# Reshaping a nanobody against BamC

The surface this nanobody covers is a patch of helices, loops and strands on outer membrane protein assembly factor BamC from Kangiella koreensis. Every structure and every effect on binding described here is computed, not measured.

Target sequence: CSWFSAKDGTEDIDDRYMKSQQDLELQVPPNVKQIEVQDRYRVPEGVIITNRNAKGKALSLDPPQLLLVGGDGVREDSEQSHPTVWVRHQDTPFMNYVSRFMMQKNIPVISSTEKQISSDWISDEDEDIFSQYIGSYNLDGQRHKVTLEIIGQNANEVAVQARNTQSQRLVDDKWVTMNTSKTVASQFLNAFLGFYDTERTKEARERILEEGTINVSLGTNSQGQIALIAERDLIAIWEHLPSVLEDLNLSVSDRDQSAGIYYFNVKEPETGFWAWLWGNDETNAKVDMEPGDYQIHLAATTYGVSMTFKDEEGNLLDSNLVTKIYPEFAASFKSRGK

Starting nanobody: QVQLVESGGGLVQAGGSLRLSCAASGFTFSSYAMAWFRRAPGKEREFVAAISYSGRTTFYTDSVKGRFTISRDHAKNTVSLQMNSLRPEDTAVYYCAADTEGYYLSTPSEYDYWGQGTRVTVSA

The two are predicted to dock like this:
């Protein structure tokens, strides 16, 4: 998981931020999350907007909720009766992240074990939990209890399940039991997954700062194609790459974390008197590449990460070109580890 | 100036009880999550318990669940740790810590403010 949360949530911790990070990394999730969010917002109007109101029965105007499954290392388990995802994880006890999530969101907890945390009532008046992460789906006058539980684990993955265990609706100033909801459970699980991704991304960035230099060499990817090989994990290289590109005066134009691709642009060089006068020649690309749009494809390898360079159309760059640009990339990566 | 001042430590027999208290000043107490950490002789600081800024959410390390209770009092700007059924392995210096919103529940280096600590000794 390598997603970033919005920087708005970290502005209150200026001292820590000033000491550890000057990162301008985008906090918006990668394309996969954007696509899924758009799909939720673009559910056909005839299904959602007709409205209204489920007066008198468990009917809801909410569309069926899909789990937001974004990023490498997260997959849905549709065989379960409750929303469940498998998350790539093998280090710190996974429940530490669930506990941090509950604490950060000030979610009331009625029980906590090594594998399960259950909330007390959460309502639409608990403004930061559901209104921020579940979008416009109507929870007005409702309150819910939810549980997050580890239901399976292997060497590389943890299955986490969300259950909505109790639900009530306010009717004439009294709370009346209503049916529980997979939608509420899915929204809660999605909020947790967003938090988890942000935390793993922050941890990867901090490991970069503490682990010293990042060594990059020429080599081949798993398909035998020429690539730059970095001796660090995928999260670390993904996190550093925008800064490396910026060091070389290359512009990130887009990125797709689920596919492991960065898109960048090489600008036309500026030369002549006016470029000299305004300092613009210092912003010219620091690598000898033709102007245009390019791609970098990241993949984990046994000993690190391969970075395969491709043109705008996805064709491999010539090995002579990759060899020529390698020293500048390697130098920039090496300076990032200090 | 921000201060966290612990009190209530001392010597107690195994099976006994102590109540630690931490008085906070110099910051908006209701905006901070509070935690207790402890350092046993020769060990690193370890997480004991945490409580959210409103008091609605609490967490405990496994070795103290059911024996220790964290609470906070906004009127007195204090956080307390009630320690029951004490064991010799609970012997440590106990520290009060504060962090905005509890982002880093069990990670001591991320806490904004720390007290000086109060010593708890549990004899066999």
């Amino acid at each position: 998981c390598s997603w970033f949360s919005a920087k708005d949530g970290t502005e209150d911790i200026d001292d820590r931020y000033m000491k550890s990070q000057q990162d301008l990394e985008l906090q918006v999730p990668p394309n996969v999350k954007q696509i899924e969010v758009q799909d939720r917002y673009r559910v056909p109007e005839g299904v959602i907007i007709t409205n209204r109101n489920a007066k008198g029965k468990a009917l809801s105007l909410d569309p069926p909720q899909l789990l937001l499954v974004g990023g490498d290392g997260v997959r849905e388990d549709s065989e379960q009766s409750h929303p469940t995802v498998w998350v790539r994880h093998q280090d710190t006890p996974f429940m530490n992240y669930v506990s941090r999530f509950m604490m950060q969101k000030n979610i009331p907890v009625i029980s906590s074990t090594e594998k399960q945390i259950s909330s007390d009532w959460i309502s639409d008046e608990d403004e930061d939990i559901f209104s921020q992460y579940i979008g416009s789906y109507n929870l007005d006058g409702q309150r819910h209890k939810v549980t997050l539980e580890i239901i399976g684990q292997n060497a590389n993955e943890v299955a986490v399940q969300a259950r909505n265990t109790q639900s009530q609706r306010l009717v004439d100033d009294k709370w009346v039991t209503m049916n529980t909801s997979k939608t509420v459970a899915s929204q809660f699980l999605n909020a947790f997954l967003g938090f988890y991704d942000t935390e793993r991304t922050k941890e990867a960035r901090e490991r970069i700062l503490e682990e010293g230099t990042i060594n990059v060499s020429l080599g081949t990817n798993s398909q035998g194609q020429i690539a730059l090989i970095a001796e660090r994990d995928l999260i670390a290289i993904w996190e550093h790459l925008p800064s490396v590109l910026e060091d070389l005066n290359l512009s990130v134009s887009d990125r797709d974390q689920s596919a492991g691709i960065y898109y960048f642009n090489v600008k036309e060089p500026e030369t002549g008197f006016w470029a000299w006068l305004w300092g613009n020649d210092e912003t010219n690309a620091k690598v000898d590449m033709e102007p245009g749009d390019y791609q970098i494809h990241l993949a984990a390898t046994t000993y690190g990460v391969s970075m395969t360079f491709k043109d705008e159309e996805g064709n491999l760059l010539d090995s002579n070109l990759v060899t020529k640009i390698y020293p500048e990339f390697a130098a920039s990566f090496k300076s990032r580890g200090k | 100036q921000v201060q966290l001042v612990e009190s209530g430590g001392g010597l107690v027999q195994a099976g006994g009880s102590l109540r630690l208290s931490c008085a906070a000043s110099g910051f908006t107490f209701s905006s901070y999550a509070m935690a207790w950490f402890r350092r046993a002789p020769g060990k690193e600081r370890e997480f004991v318990a945490a409580i959210s800024y409103s008091g609605r959410t609490t967490f405990y390390t496994d070795s103290v669940k059911g024996r220790f209770t964290i609470s906070r009092d906004h009127a007195k700007n204090t956080v307390s740790l009630q320690m029951n059924s004490l064991r010799p392995e609970d012997t440590a210096v106990y520290y009060c810590a504060a962090d905005t919103e509890g982002y880093y529940l069990s990670t001591p280096s991320e806490y904004d403010y720390w007290g000086q600590g109060t010593r708890v000794t549990v004899s066999a």

Residues are numbered sequentially along each chain, not by an antibody scheme. All swaps fall in the nanobody's binding loops, CDR1 to CDR3. Each mutant is built on and compared with the baseline, the best design so far. The first baseline is the starting nanobody, which has no reliable placement on BamC.

Mutant 1. Would phenylalanine in place of Ser52 and threonine in place of Ser54 in CDR2, with glutamate in place of Asp99 in CDR3, tighten or loosen the grip on the target? Result: Neither, the prediction suggests. The mutant fares as poorly as the start, and neither docks convincingly enough for its contacts to be interpreted.

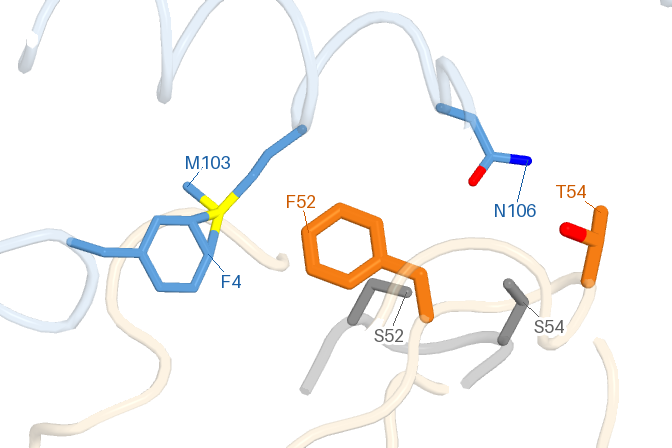
The swaps to Phe52 and Thr54, with old side chains gray, new ones orange, and target Phe4, Met103 and Asn106 blue. Here and below, any dashes link polar atoms that lie close in one sampled model; a bond that most other predictions lack is treated as absent in the text.

Mutant 2. Does isoleucine in place of Arg56 in CDR2, with glutamine in place of Asp99 and histidines in place of Leu105 and Ser106 in CDR3, disrupt association with the target? Result: No, predicted association is just as poor as before. There is still no dependable binding position, so the start remains the baseline.

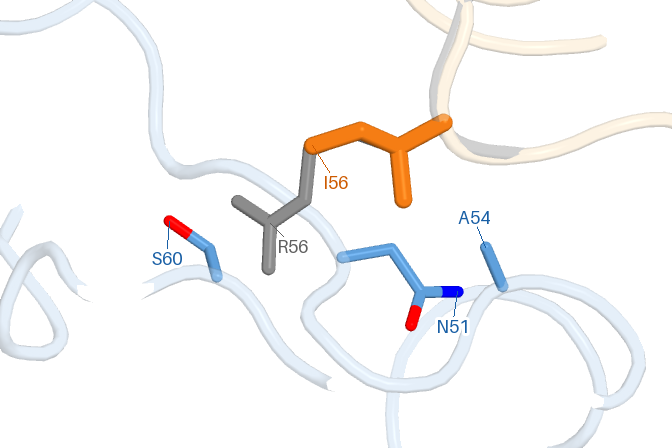
The swap to Ile56, with the old binder overlaid on the new pose, beside target Asn51, Ala54 and Ser60.

Mutant 3. Would valine in place of Ala33 in CDR1, with serine in place of Thr100, threonine in place of Glu101, phenylalanine in place of Leu105 and arginine in place of Thr107 in CDR3, disrupt binding? Result: No, it enhances predicted binding. A credible pose appears, in which Phe105 rests on target Met103 and Thr101 grazes target Gln104. The other three make no lasting contact. An aromatic ring suits methionine's flexible, nonpolar side chain, but no single swap can take the credit. All five carry forward.

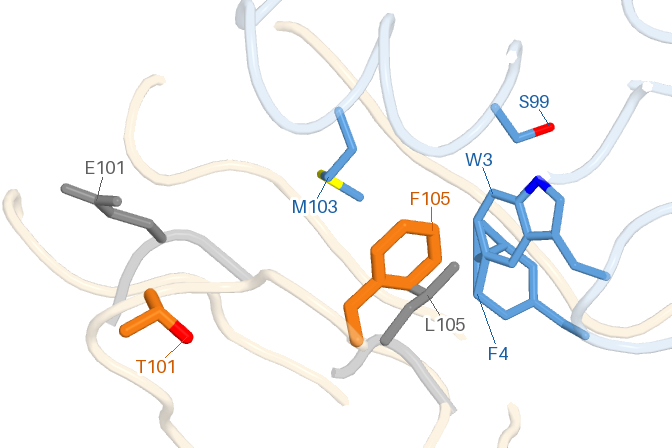
The swaps to Phe105 and Thr101, overlaid on the new pose, with target Trp3, Phe4, Ser99 and Met103.

Mutant 4. Is binding gained or reduced with tyrosine in place of Ala50 in CDR2? Result: Reduced, as modelled. Ala50 just reaches target Met103, whereas the mutant has no trustworthy placement. There may be too little room for a ring here, and alanine stays.

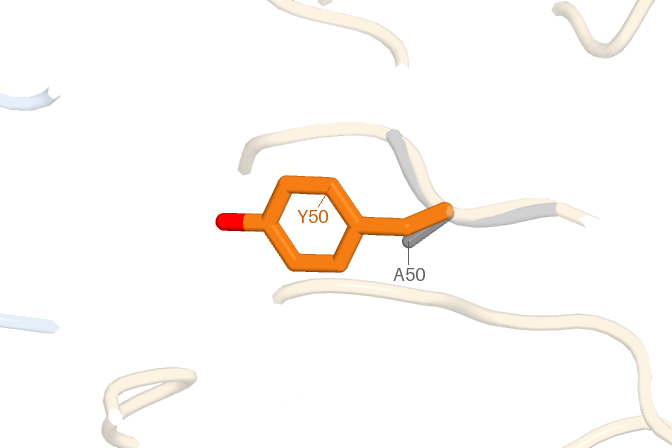
The swap to Tyr50, overlaid on the new pose.

Mutant 5. Would asparagine in place of Gly55 in CDR2 tighten or loosen the grip? Result: Likely neither, by prediction. Gly55 has no persistent target contact to lose. The mutant's placement becomes uncertain, however, so contacts cannot explain the tie. Glycine is kept.

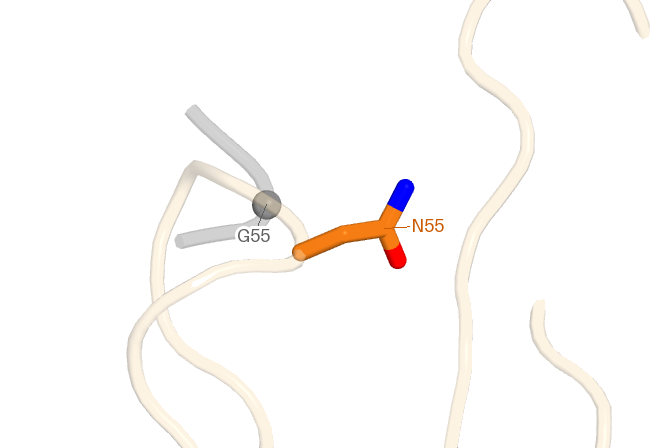
The swap from Gly55 to asparagine.

Mutant 6. Does tryptophan in place of Tyr53 in CDR2 disrupt association? Result: No, predicted association is promoted. Tyr53 lies against target Asn106, while Trp53 lightly touches target Met103, Gln104 and Asn106. The nanobody moves, and its framework Lys65 gains a hydrogen bond to the backbone of target Ser112. The benefit may come more from this repositioning than from the larger ring's own contacts. Trp53 joins the baseline.

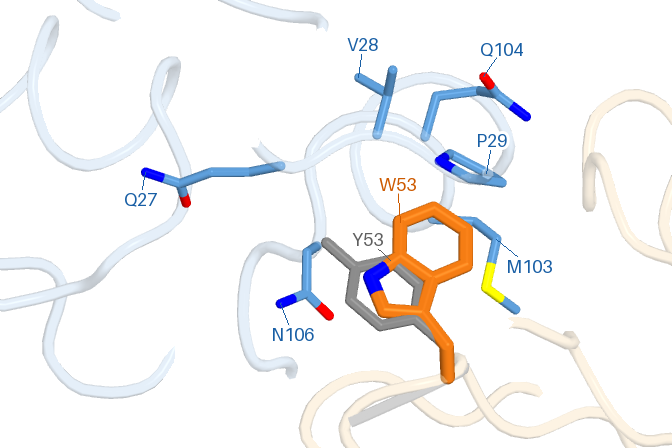
The swap to Trp53, overlaid on the new pose, with target residues including Met103, Gln104 and Asn106.

Mutant 7. Would glutamate in place of Ser106, tyrosine in place of Arg107 and arginine in place of Glu110, all in CDR3, disrupt binding? Result: Yes, binding is predicted to suffer. In an altered pose, binder position 110 trades a salt bridge with target Lys33 for one with target Glu206. Glu106 only brushes target Asn96, and binder position 107 stays unengaged. These contacts reveal no clear culprit, and the swaps are dropped.

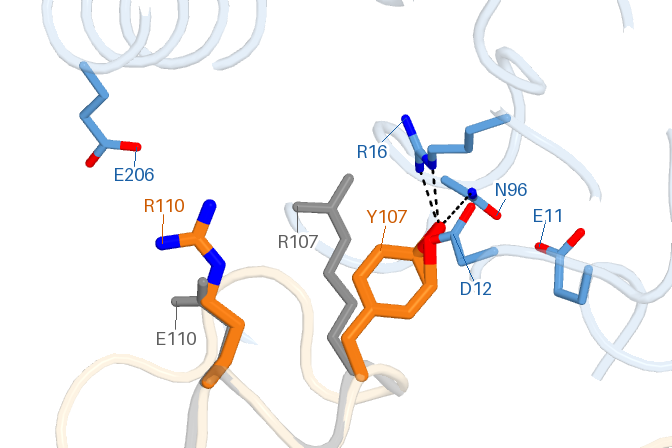
The swaps to Arg110 and Tyr107, overlaid on the new pose, with target residues including Arg16, Asn96 and Glu206.

Mutant 8. Is binding gained or reduced with aspartate in place of Ser31 in CDR1, plus glutamine in place of Thr101 and aspartate in place of Ser106 in CDR3? Result: Neither; computed binding is about the same. Ser31's faint contact with target Pro30 disappears, and neither aspartate finds a partner. Thr101 leans on target Lys33 and hydrogen-bonds through its backbone to target Gln104, while Gln101, in a shifted pose, merely skims Gln104. Why these losses cost so little is unclear. The baseline stands.

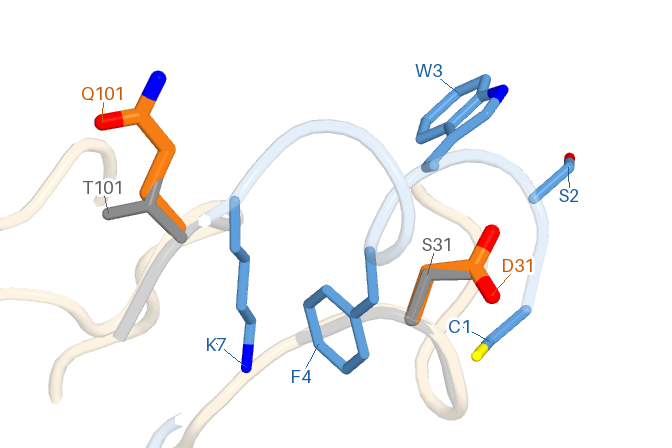
The swaps to Gln101 and Asp31, overlaid on the new pose, with target residues including Trp3, Phe4 and Lys7.

Mutant 9. Would phenylalanine in place of Thr57 and threonine in place of Phe59 in CDR2, with tryptophan in place of Thr101, glutamine in place of Tyr103 and lysine in place of Phe105 in CDR3, tighten or loosen the grip? Result: Loosen it greatly, in the prediction. No reliable pose survives. In the baseline, Thr57 hydrogen-bonds to the backbone of target Ile107 and, together with Phe59, covers a nonpolar patch including target Met102, Met103, Val109 and Ile117. Thr101 and Tyr103 engage target Gln104, and Phe105 sits against target Ser99, Arg100 and Met103. Trading three contacting rings for polar side chains plausibly dismantles this core, though the effects cannot be separated. Nothing is kept.

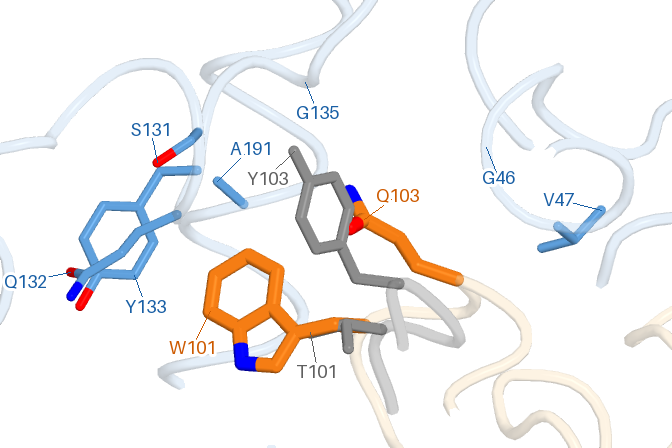
The swaps to Gln103 and Trp101, overlaid on the new pose, with target residues including Val47, Gln132 and Tyr133.

Mutant 10. Does aspartate in place of Ser31 and isoleucine in place of Val33 in CDR1, with aspartate in place of Ser106, threonine in place of Arg107 and arginine in place of Glu110 in CDR3, disrupt association? Result: No, modelled association is promoted. The longer Ile33 just reaches target Met103, and Arg110 again pairs with target Glu206. The other three have no stable contact. As the pose adjusts, binder Tyr104 gains a hydrogen bond to target Glu199, and Thr57 leaves target Met102. Both aspartates and Arg110 appear in earlier mutants that bring no gain, so the benefit may lie in Ile33, Thr107 or the combination. All five enter the baseline.

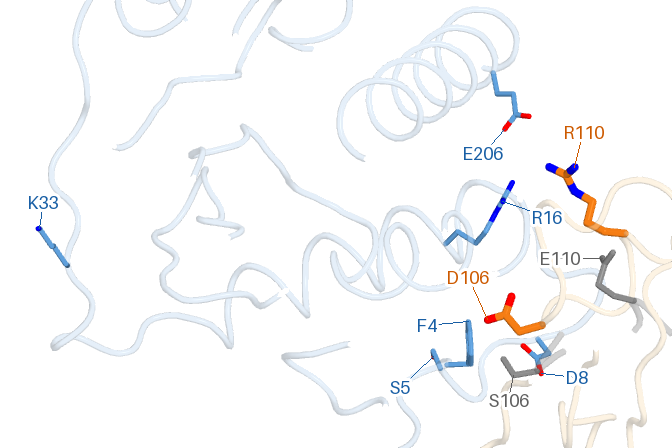
The swaps to Asp106 and Arg110, with target residues including Arg16, Lys33 and Glu206.

Mutant 11. Would leucine in place of Thr57 in CDR2, with aspartate in place of Tyr103 and valine in place of Phe105 in CDR3, disrupt binding? Result: Yes, predicted binding is severely disrupted. The mutant cannot be placed with confidence and is discarded. Leucine lacks the hydroxyl that Thr57 offers the backbone of target Ile107, and the rings lying on target Gln104 and Met103 are gone. Mutant 9 alters these same three positions, suggesting that at least one is central to the interface.

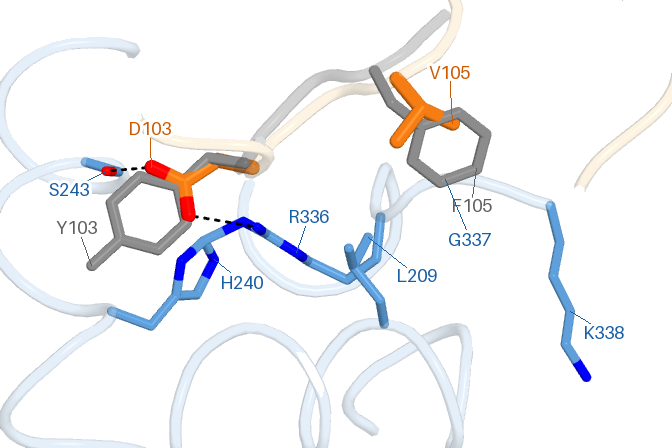
The swaps to Asp103 and Val105, overlaid on the new pose, with target residues including Leu209, His240 and Arg336.

Mutant 12. Is binding gained or reduced with asparagine in place of Asp31 in CDR1? Result: Neither; the prediction hardly changes. Asp31 has no regular partner, and neutral Asn31 only grazes target Pro30. A change of pose brings binder Trp53 against target Gln27 and Val28, with a hydrogen bond to the Gln27 backbone, but to no net benefit. The charge seems dispensable, although Asp31 stays.

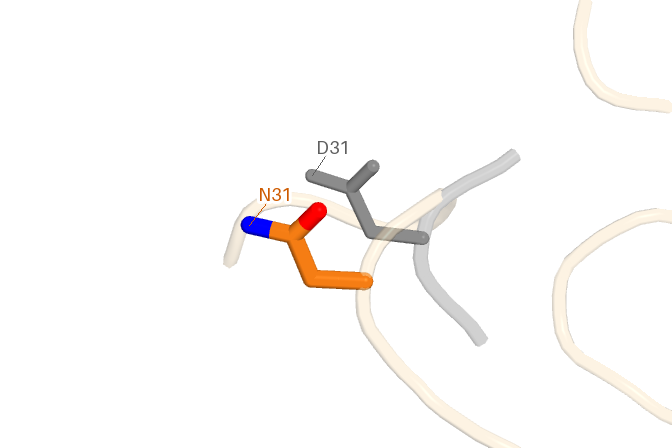
The swap from Asp31 to asparagine.

Mutant 13. Would serine in place of Asp31 in CDR1 and tryptophan in place of Tyr103 in CDR3 tighten or loosen the grip? Result: Likely neither, as computed. The pose moves, but binder position 31 stays unengaged and Trp103 lies on target Gln104 as tyrosine does. Either ring appears to serve, and the baseline is unchanged.

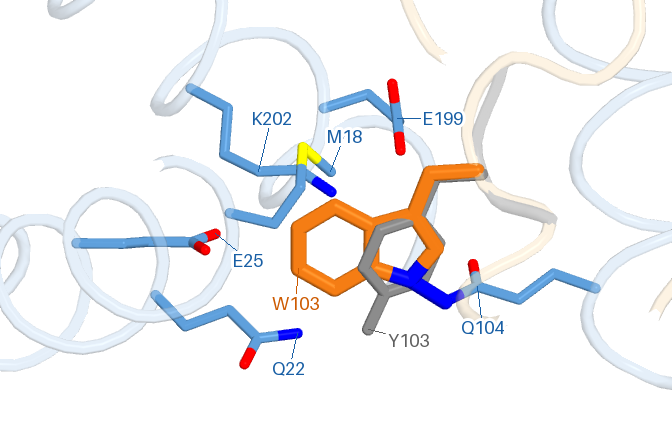
The swap to Trp103, overlaid on the new pose, with target residues including Gln104, Glu199 and Lys202.

Mutant 14. Does tyrosine in place of Thr101, with glutamate in place of Asp106, both in CDR3, disrupt association? Result: No, predicted association is strongly promoted. Where Thr101 only brushes target Gln104, Tyr101 hydrogen-bonds to it through its backbone and rests against target Asp12. Glu106 forms a salt bridge with target Arg100, which Asp106, one carbon shorter, does not. In the new pose, binder Thr57 regains target Met102 and Tyr103 meets target Arg100, while Tyr104 loses its bond to target Glu199. Either swap may drive the gain, and both carry forward.

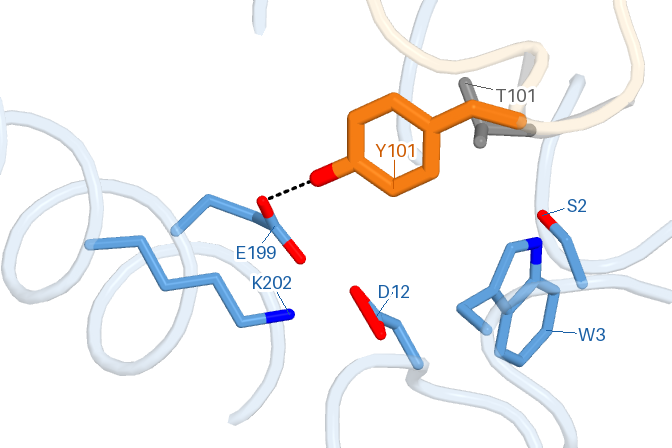
The swap to Tyr101, overlaid on the new pose, with target residues including Trp3, Asp12 and Glu199.

Mutant 15. Would leucine in place of Trp53 in CDR2 disrupt binding? Result: Yes, modelled binding weakens. Trp53 presses on target Gln104, whereas the smaller leucine just reaches target Asn106. The nanobody resettles, gaining some packing on target Met103 and Asn106 but losing Tyr101's bond to target Gln104 and Tyr103's contact with target Arg100. The broad ring may support a pose that suits CDR3, and it stays.

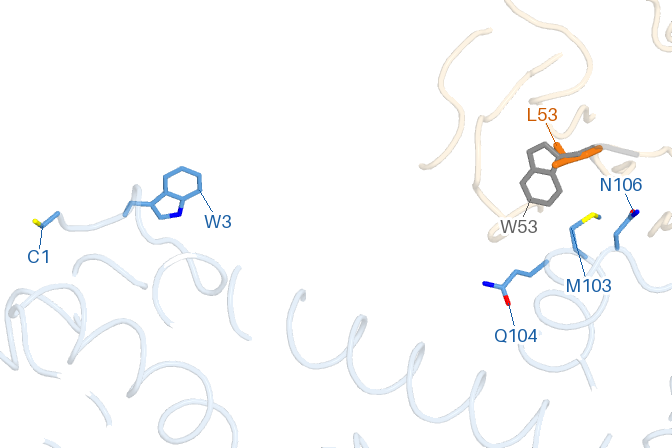
The swap to Leu53, with target residues including Met103, Gln104 and Asn106.

Mutant 16. Is binding gained or reduced with arginine in place of Ser30 in CDR1, plus aspartate in place of Glu106 and histidine in place of Thr107 in CDR3? Result: Reduced, by prediction. The pose changes, and Glu106's salt bridge gives way to glancing contacts between Asp106 and target Asn96 and Arg100. His107 newly skims target Arg100, while binder position 30 remains unengaged. Aspartate's shorter reach is a plausible cause, though it is not tested alone. These swaps are dropped.

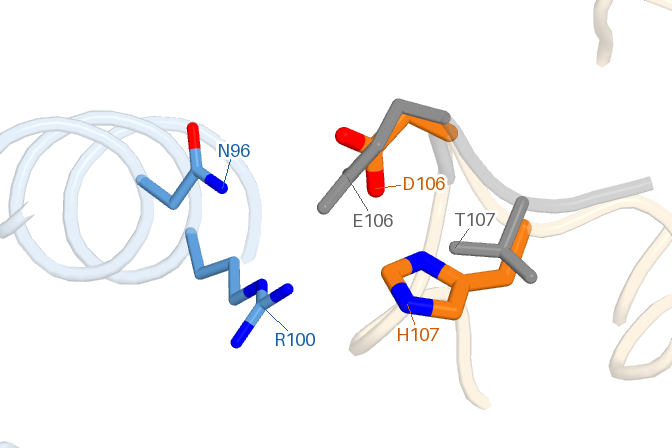
The swaps to Asp106 and His107, with target Asn96 and Arg100.

The best design overall is mutant 14. It is predicted to bind far better than the start, with moderate confidence in the modelled interface. It differs from the start by Asp31, Ile33, Trp53, Ser100, Tyr101, Phe105, Glu106 and Arg110.

Final nanobody: QVQLVESGGGLVQAGGSLRLSCAASGFTFSDYIMAWFRRAPGKEREFVAAISWSGRTTFYTDSVKGRFTISRDHAKNTVSLQMNSLRPEDTAVYYCAADSYGYYFETPSRYDYWGQGTRVTVSA

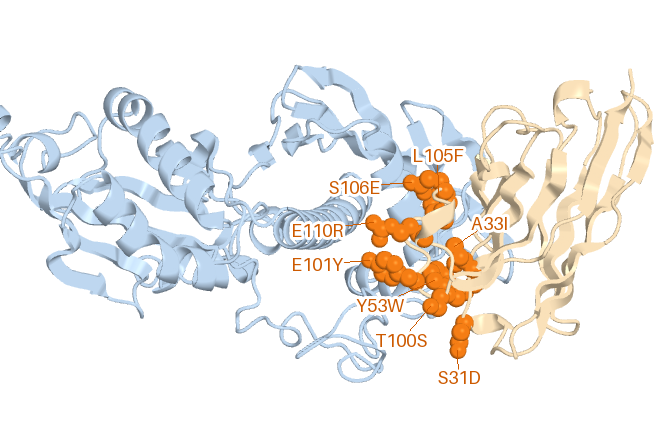
The final complex, with the target pale blue, the binder pale orange and side chains that differ from the start as orange spheres.

What does BamC want from a binder? The predictions favor nonpolar cover around target Met102 and Met103, supplied by the rings of binder Phe59 and Phe105 and by Thr57, which also hydrogen-bonds to the backbone of target Ile107. Around target Gln104 they favor aromatic side chains: tryptophan at binder position 53, tyrosine at 101, and either at 103.

Polar contacts surround this core. Binder Ser52 and Ser54 hydrogen-bond to target Asn106, Tyr103 and Tyr104 to target Glu203, and Arg56 pairs with target Asp126. Glutamate at binder position 106 suits target Arg100, though the bridge is absent in mutant 7 and probably depends on the pose. Binder position 31 tolerates several small polar residues.

The predictions argue against a bulky ring at binder position 50, a smaller side chain at 53, replacing Thr57 together with the rings at 103 and 105, and, less certainly, shortening Glu106.